Mutating a nanobody against the single-stranded DNA-binding protein from Pricia

The target surface in question was a patch of beta strands with a neighboring helix and a few loop residues, on the single-stranded DNA-binding protein from Pricia. It mixed hydrophobic side chains with acidic, basic and neutral polar ones. All structures and binding effects here were computed estimates, and none was tested at the bench.

Target sequence: MNAIKNRVQLIGNLGQDPEIVTLESGSKLARFSLATSDYYKNVKGEKVEDTQWHNIVAWGKTAEIVESYLTKGKQVAVEGKLIHRSYENTEGEKKYTTEIRCNELLMLGK

Starting nanobody (VHH): EVQLVESGGGLVQAGGSLRLSCVASGISSGLRTMAWYRQPPGNERDWVATILGGITVYADSVKGRFTVSRDNAKNTLYLQMNSLEPEDTATYYCWDFRNAIWGQGTLVTVSS

The predicted pose of the binder on its target:
């Protein structure tokens, strides 16, 4: 199985309600940001929260589940793979983004 | 048609143990990502434990006392509940992500 070659597992909270798009083909796309928080002590001994944001993308049936169950603040477990993409912005600059294509997810709470 | 059937609930004294089972029938593909939830009397359904991608995750209220496991050959999800407390009284449900279905529930009552 190729799952080990590109596999991401995250537990975090949604930053906003998911964005749902229905393409002309009829396919659904869901996008949401997922916050993961770590804590460490700085050089002064103070506890500091380090929050990372992850762009999650889901297609098809997974997108329908996102639409039906996920709202801002929900805690979820996500399993998927990293997708590194590039694009040119409106000013012609090449930009890079990292997305996680969600294969499976579960709500960890209400 | 895919169905999830929970069993193993019952009346138990505080400090006791129960093992719940969730058996899937009508499955054409294996079970992979599943979870246990519970609904205390008069309250909303709340998350208990998850198996996702081979890892297990637990709600803080049950961590160290409950263990989730899965037997794919039997299409069965288990919840081993130890050191039960009256606050664990609830109807317990299993959920399967891929089929987007709930079981019918099994009642656990923990007496003091």
């Amino acid at each position: 199985m190729n799952a080990i070659k590109n596999r991401v597992q995250l537990i975090g909270n949604l930053g906003q309600d998911p964005e749902i798009v229905t393409l002309e083909s009829g396919s659904k796309l869901a996008r949401f940001s997922l916050a993961t928080s770590d804590y460490y002590k700085n050089v002064k001994g103070e506890k500091v929260e380090d929050t990372q944001w992850h762009n999650i993308v889901a297609w098809g049936k997974t997108a329908e589940i996102v639409e039906s169950y996920l709202t801002k603040g929900k805690q979820v477990a996500v399993e998927g793979k990293l997708i590194h993409r590039s694009y040119e912005n409106t000013e012609g600059e090449k930009k890079y983004t990292t997305e996680i294509r969600c294969n499976e997810l579960l709500m960890l709470g209400k | 048609e895919v169905q999830l059937v929970e069993s193993g609930g019952g009346l138990v004294q505080a400090g006791g143990s129960l093992r719940l089972s969730c058996v899937a029938s009508g499955i054409s593909s294996g079970l992979r990502t599943m979870a246990w939830y519970r609904q205390p009397p008069g309250n909303e359904r709340d998350w208990v434990a998850t198996i996702l991608g081979g890892i297990t995750v637990y709600a803080d209220s049950v961590k160290g006392r409950f263990t989730v496991s899965r037997d794919n050959a039997k299409n069965t999800l288990y919840l081993q509940m130890n050191s039960l407390e009256p606050e664990d009284t609830a109807t317990y449900y299993c959920w399967d992500f891929r089929n987007a279905i709930w079981g019918q529930g099994t009642l656990v009552t923990v007496s003091s």

Numbering runs sequentially along each chain, with no antibody scheme. Every mutation was in the nanobody, and each variant was built on and compared with the baseline, meaning the best design up to that point. The first baseline was the starting sequence, which could not be placed reliably on the target.

The first variant combined T33N in CDR1, G53N in CDR2 and A100V in CDR3, and it came out behind in the prediction. It added amide groups and a little hydrophobic bulk, but its placement was just as uncertain, so no contact could explain the drop.

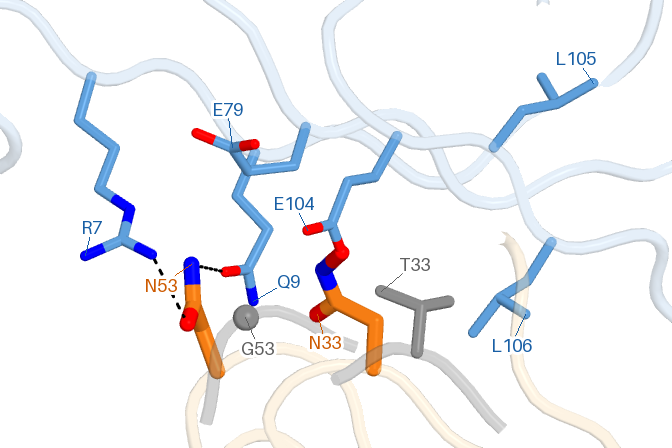
T33N and G53N near target R7, Q9, E79 and E104, with old side chains gray, new ones orange and target residues blue. Each close-up shows one of several predicted models, with close polar atoms joined by dashes; only those that persist from model to model count as bonds in the text.

R32Y with L52N was inferior by the score. It traded a CDR1 positive charge for an aromatic ring and made a CDR2 leucine polar, without producing a dependable binding mode.

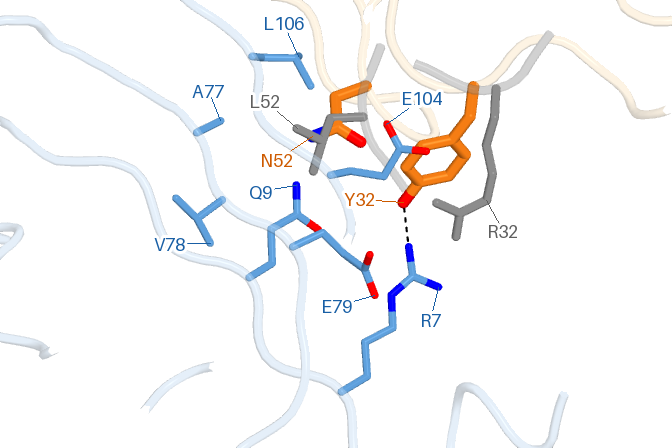
R32Y and L52N with target R7, Q9, A77, E79, E104 and L106.

With G53Q and G54K, predicted affinity decreased. Replacing adjacent glycines can restrict a loop's backbone, though the docking was too doubtful to show whether that mattered.

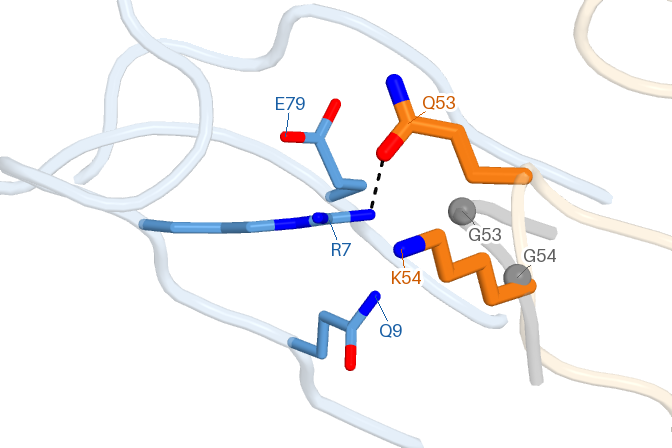
G53Q and G54K beside target R7, Q9 and E79.

G53N alone weakened the modelled interaction. An asparagine at this CDR2 position was not enough to locate the nanobody on the target.

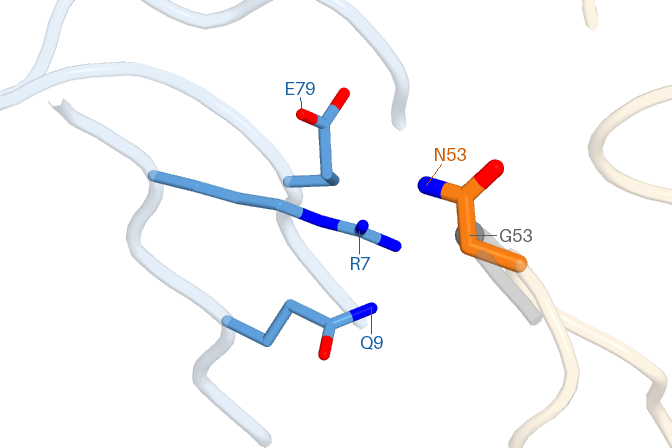
G53N with target R7, Q9 and E79.

The variant carrying A35N in CDR1 and T50W and L52V in CDR2 also finished behind in the prediction. Even with a large tryptophan available for burial, no trustworthy interface appeared.

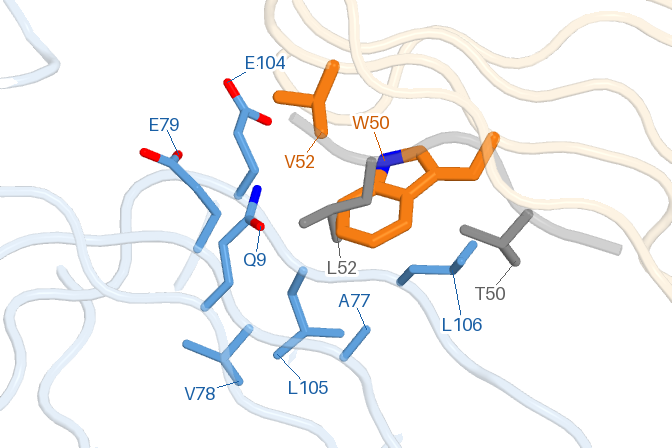
T50W and L52V near target Q9, A77, E79, E104 and L106.

For R32E, L52N and the CDR3 mutation W95E, predicted affinity went down. The set reversed a charge and removed hydrophobic surface, but the orientation remained unresolved, as did the cause.

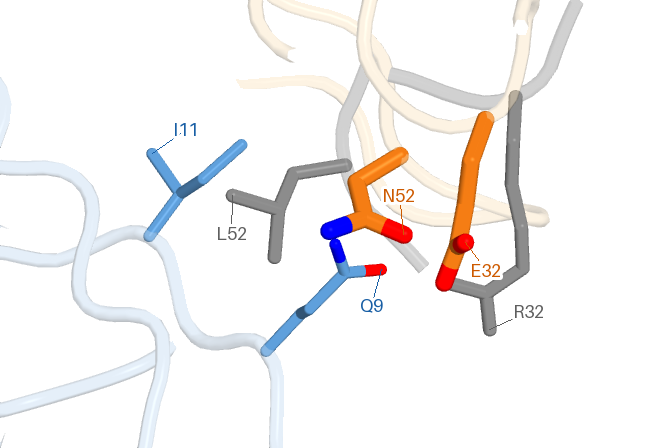
R32E and L52N near target Q9 and I11, with the old binder laid onto the new pose.

R32L plus T50N scored as inferior. Leucine removed the CDR1 charge and asparagine offered CDR2 an amide, yet neither had an identifiable partner. The starting sequence was still the baseline.

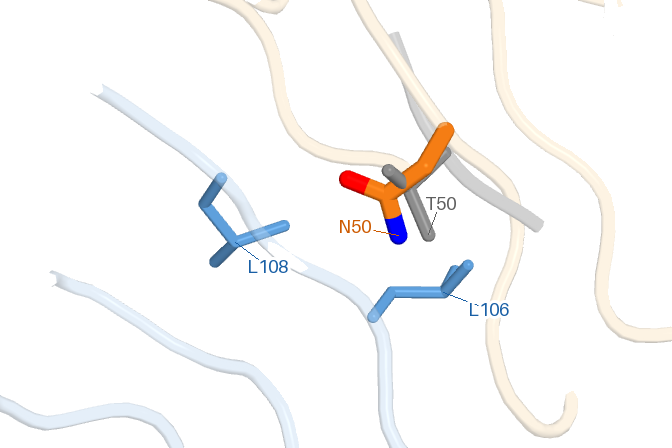
T50N beside target L106 and L108.

Next came T33S, G53N and F97A, and the modelled interaction got much stronger. The nanobody now had a well-defined position. Its S33 hydrogen-bonded to target E104, its A97 in CDR3 rested against target E104 and L106, and its N53 only grazed target R7 and Q9. A plausible reading was that phenylalanine had been too bulky to let CDR3 lie against the strand. G53N had not helped alone, but neither of the other mutations was isolated, so the credit stayed with the combination. This variant became the baseline.

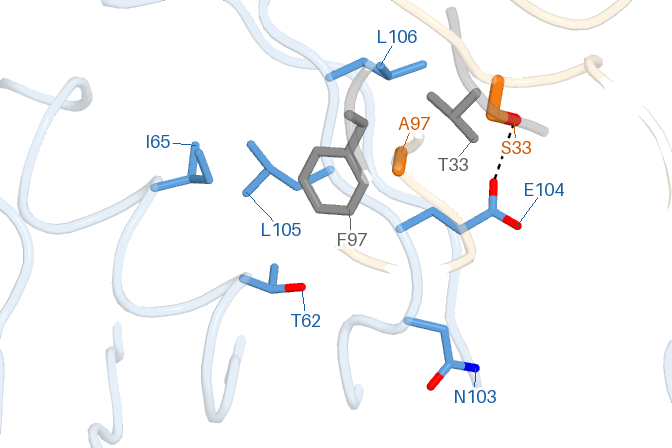
T33S and F97A with target T62, I65, E104, L105 and L106.

R32H, N53H and A97L together sent predicted affinity sharply down, and the defined orientation was lost. In the baseline, nanobody R32 had sat near the like charge of target R7, and N53 had made only marginal contact. Any relief from removing that repulsion was not apparent. Leucine may have crowded the spot where A97 met target E104 and L106, although either histidine could also have been responsible.

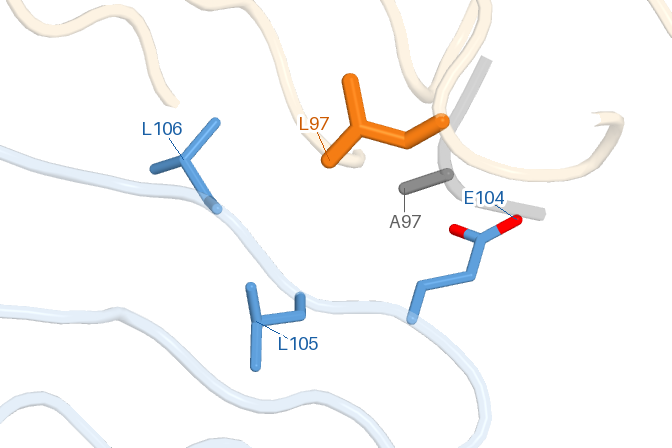
A97L against target E104, L105 and L106.

The combination of S33Y, L52V and A100L fell far behind in the prediction and could no longer be docked with confidence. Nanobody S33 had bonded to target E104, L52 had leaned on target L106, and A100 had brushed target K61 and T62. Tyrosine might not have fitted in the serine's place, and valine might have been too short, but these effects could not be separated.

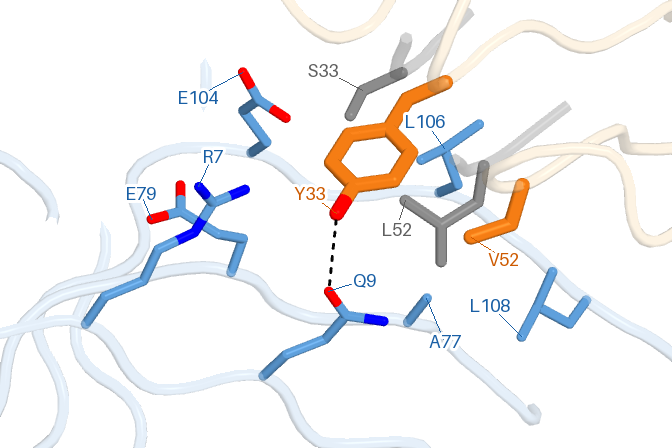
S33Y and L52V among target R7, Q9, A77, E79, E104 and L106.

R32A, I51F and A97N made a greatly inferior variant by the score, again without a settled binding mode. Nanobody I51 had only just reached target L106, and removing R32's charge near target R7 once more brought no visible benefit. Asparagine put a larger, polar group where A97 had met target E104 and L106, which fitted a preference for alanine without proving it.

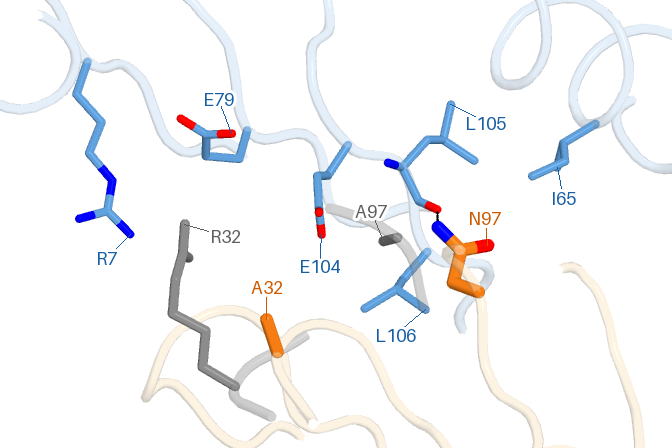
R32A and A97N near target R7, I65, E79, E104 and L106.

When CDR2 received T50I, I51T and L52V, the modelled interaction became far weaker and the placement unreliable. Nanobody T50 had lain against target L106 and L108 and hydrogen-bonded to the backbone of target M107. Isoleucine had no hydroxyl to offer, while the other mutations trimmed the side chains next to target L106. Either loss could have contributed.

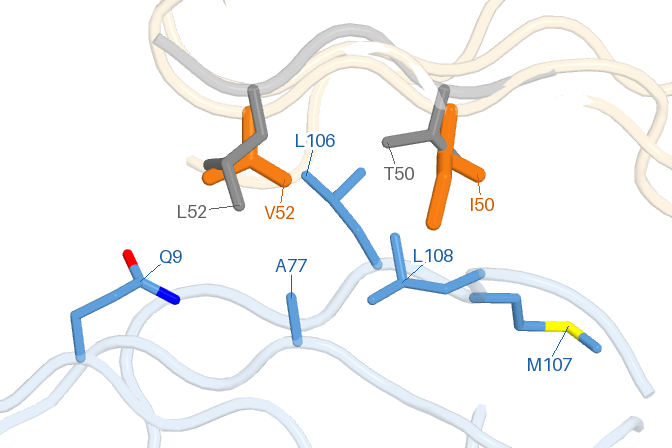
T50I and L52V near target Q9, A77, L106, M107 and L108, with the variant laid onto the earlier design's pose.

The single mutation S33N increased predicted affinity. Serine had hydrogen-bonded only to target E104, whereas asparagine bonded to both E79 and E104 and also touched target L106. Its longer reach and amide NH2 probably suited these neighboring carboxylates.

The surrounding contacts shifted too. Nanobody T50 and L52 left target L106, L52 moved against target I11, and nanobody W95 settled onto L106. The hydrogen bond to the target's M107 backbone passed from nanobody T50 to framework Y37. S33N was carried into the baseline.

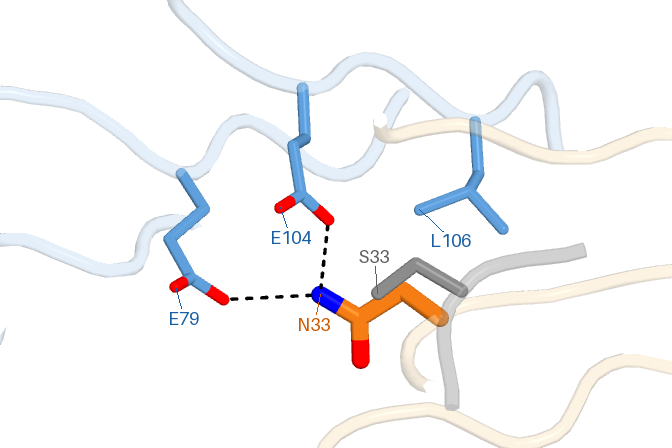
S33N with target E79, E104 and L106.

S28I left the prediction essentially unchanged. Neither side chain at this CDR1 position kept a steady contact with the target, so the added hydrophobic surface apparently had nothing to cover. The baseline retained serine.

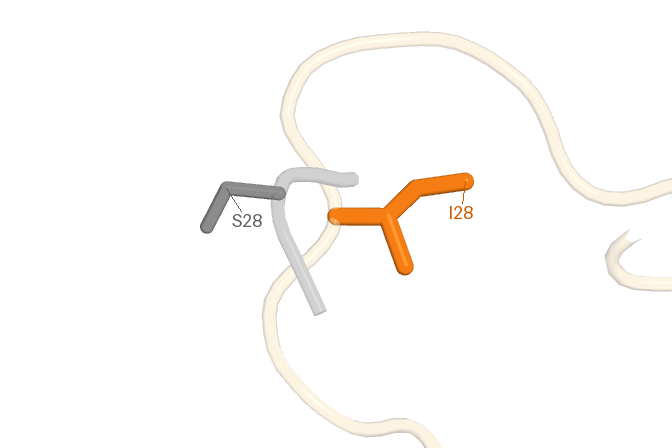
S28I, with no target residue close enough to be drawn.

With A100R, the modelled interaction got weaker. Alanine had rested on target K61, and arginine kept that contact, reached I65 and hydrogen-bonded to T62, all on the target helix. Elsewhere, however, nanobody R98 stopped lying against target E104. Framework W102 also lost its packing with target Y69 and M107, gaining a hydrogen bond to Y69 instead. The long, charged side chain seemed to have won local contacts at the expense of its neighbors' fit, and it was not kept.

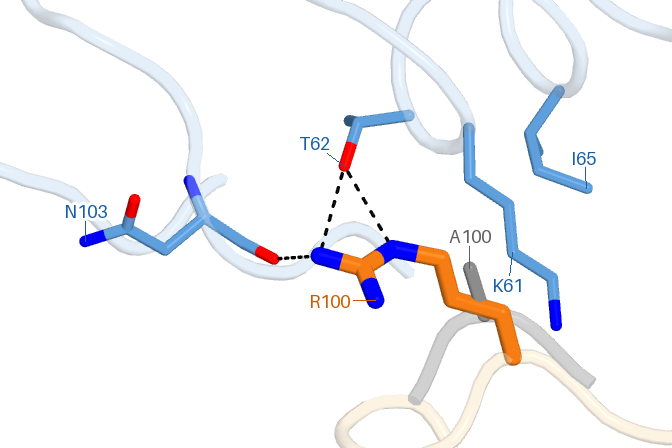
A100R beside target K61, T62, I65 and N103.

The CDR3 variant R98A, N99F and A100N was markedly inferior by the score, and its position on the target became uncertain. Nanobody R98 had formed a salt bridge with target E104, which alanine could not replace. Nanobody N99 had skimmed target K61 and A100 had sat against it. Losing the charge pair was a reasonable suspect, though the other mutations changed the helix-facing surface at the same time.

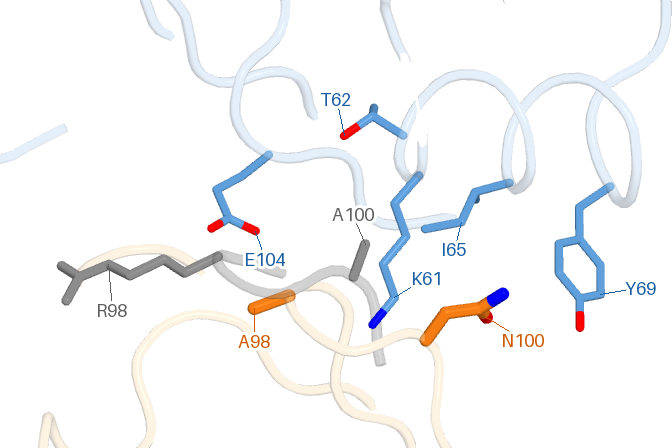
R98A and A100N with target K61, T62, I65, Y69 and E104.

Predicted affinity dropped steeply for N33S, L52Y and A100F. Nanobody Y52 actually touched more than leucine had, keeping target I11, adding A77 and L106, and hydrogen-bonding to Q9. Nanobody T50 also regained target L106. But S33 kept only the bond to target E104, and F100 met target N103 instead of K61. Nanobody R32 lost a salt bridge to target E104, and W95 lost both its contact with target L106 and its hydrogen bond to the L105 backbone. Reversing S33N probably accounted for part of the drop, and the aromatic rings may have displaced central contacts.

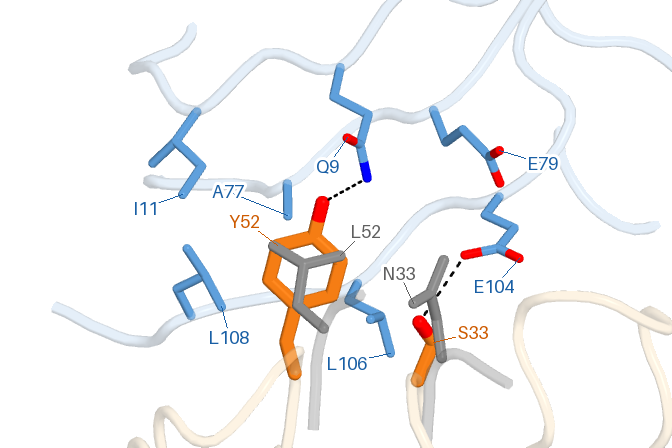
N33S and L52Y with target Q9, I11, A77, E79, E104 and L106.

V57L in CDR2 together with A100V came out ahead in the prediction. Nanobody V57 had lacked any steady contact, and leucine just reached target I11 and L108. Valine at 100 kept alanine's contact with target K61 and extended to I65. A modest nonpolar addition plausibly suited the helix, but neither mutation was tested alone. Both were kept.

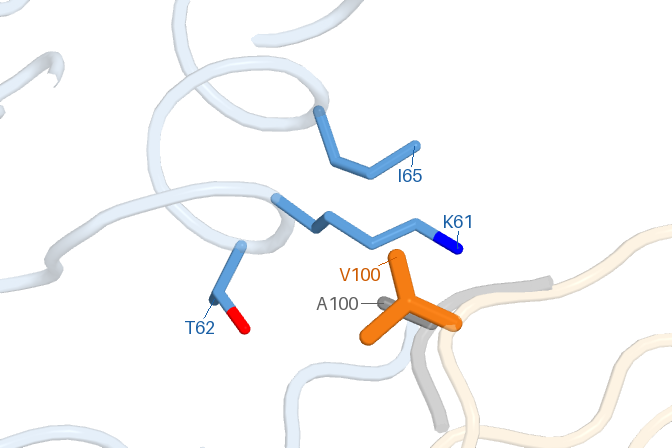
A100V against target K61, T62 and I65.

That variant was the best overall, far superior to the start by the score and with a confidently modelled interface. It carried T33N, G53N, V57L, F97A and A100V.

Final nanobody: EVQLVESGGGLVQAGGSLRLSCVASGISSGLRNMAWYRQPPGNERDWVATILNGITLYADSVKGRFTVSRDNAKNTLYLQMNSLEPEDTATYYCWDARNVIWGQGTLVTVSS

Three of these mutations had made up the first variant, which came out behind. The only further differences were F97A and V57L. Since a defined interface had appeared before V57L, the small residue at 97 was the likelier reason the others could be useful.

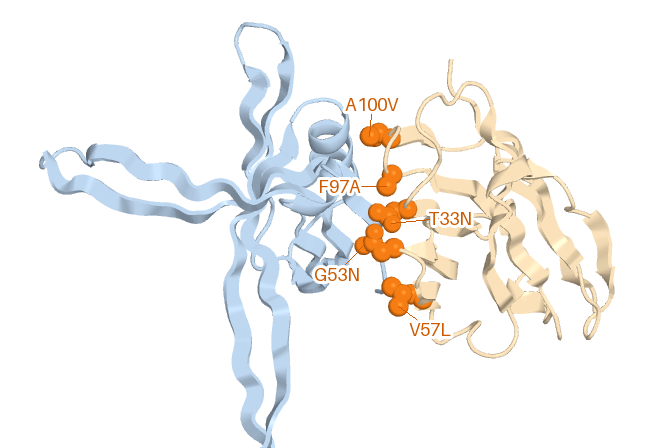
The whole final complex, with the target pale blue, the nanobody pale orange and side chains that differ from the start as orange spheres.

Taken together, the predictions favored hydrogen-bond donors and positive charges facing target E79 and E104. In the final model, nanobody N33 bonded to both and was the only gain traced to a single mutation. Nanobody R32 formed salt bridges with both despite the nearby target R7, while R98 paired with E104 and N53 bonded to E79.

Beside that acidic patch, the models favored close nonpolar packing, with a small alanine at nanobody 97 over target E104 and L106. Nanobody W95 covered target I65 and L106 and bonded to the L105 backbone, and Y37 lay on target M107 and bonded to its backbone. Nanobody L52 covered target Q9, I11 and A77, T50 met target L108, and W47 met target L108 and G109. Along the target helix, a compact valine at nanobody 100 fitted K61 and I65, with W102 against Y69 and M107.

The predictions argued against arginine at nanobody 100 and, less firmly because the mutations came in groups, against larger residues at 97, aromatics at 33, 52 or 100, and removal of R32 or R98. Extra contacts at one position did not improve predicted binding when established ones around target E104, L106 and M107 were lost.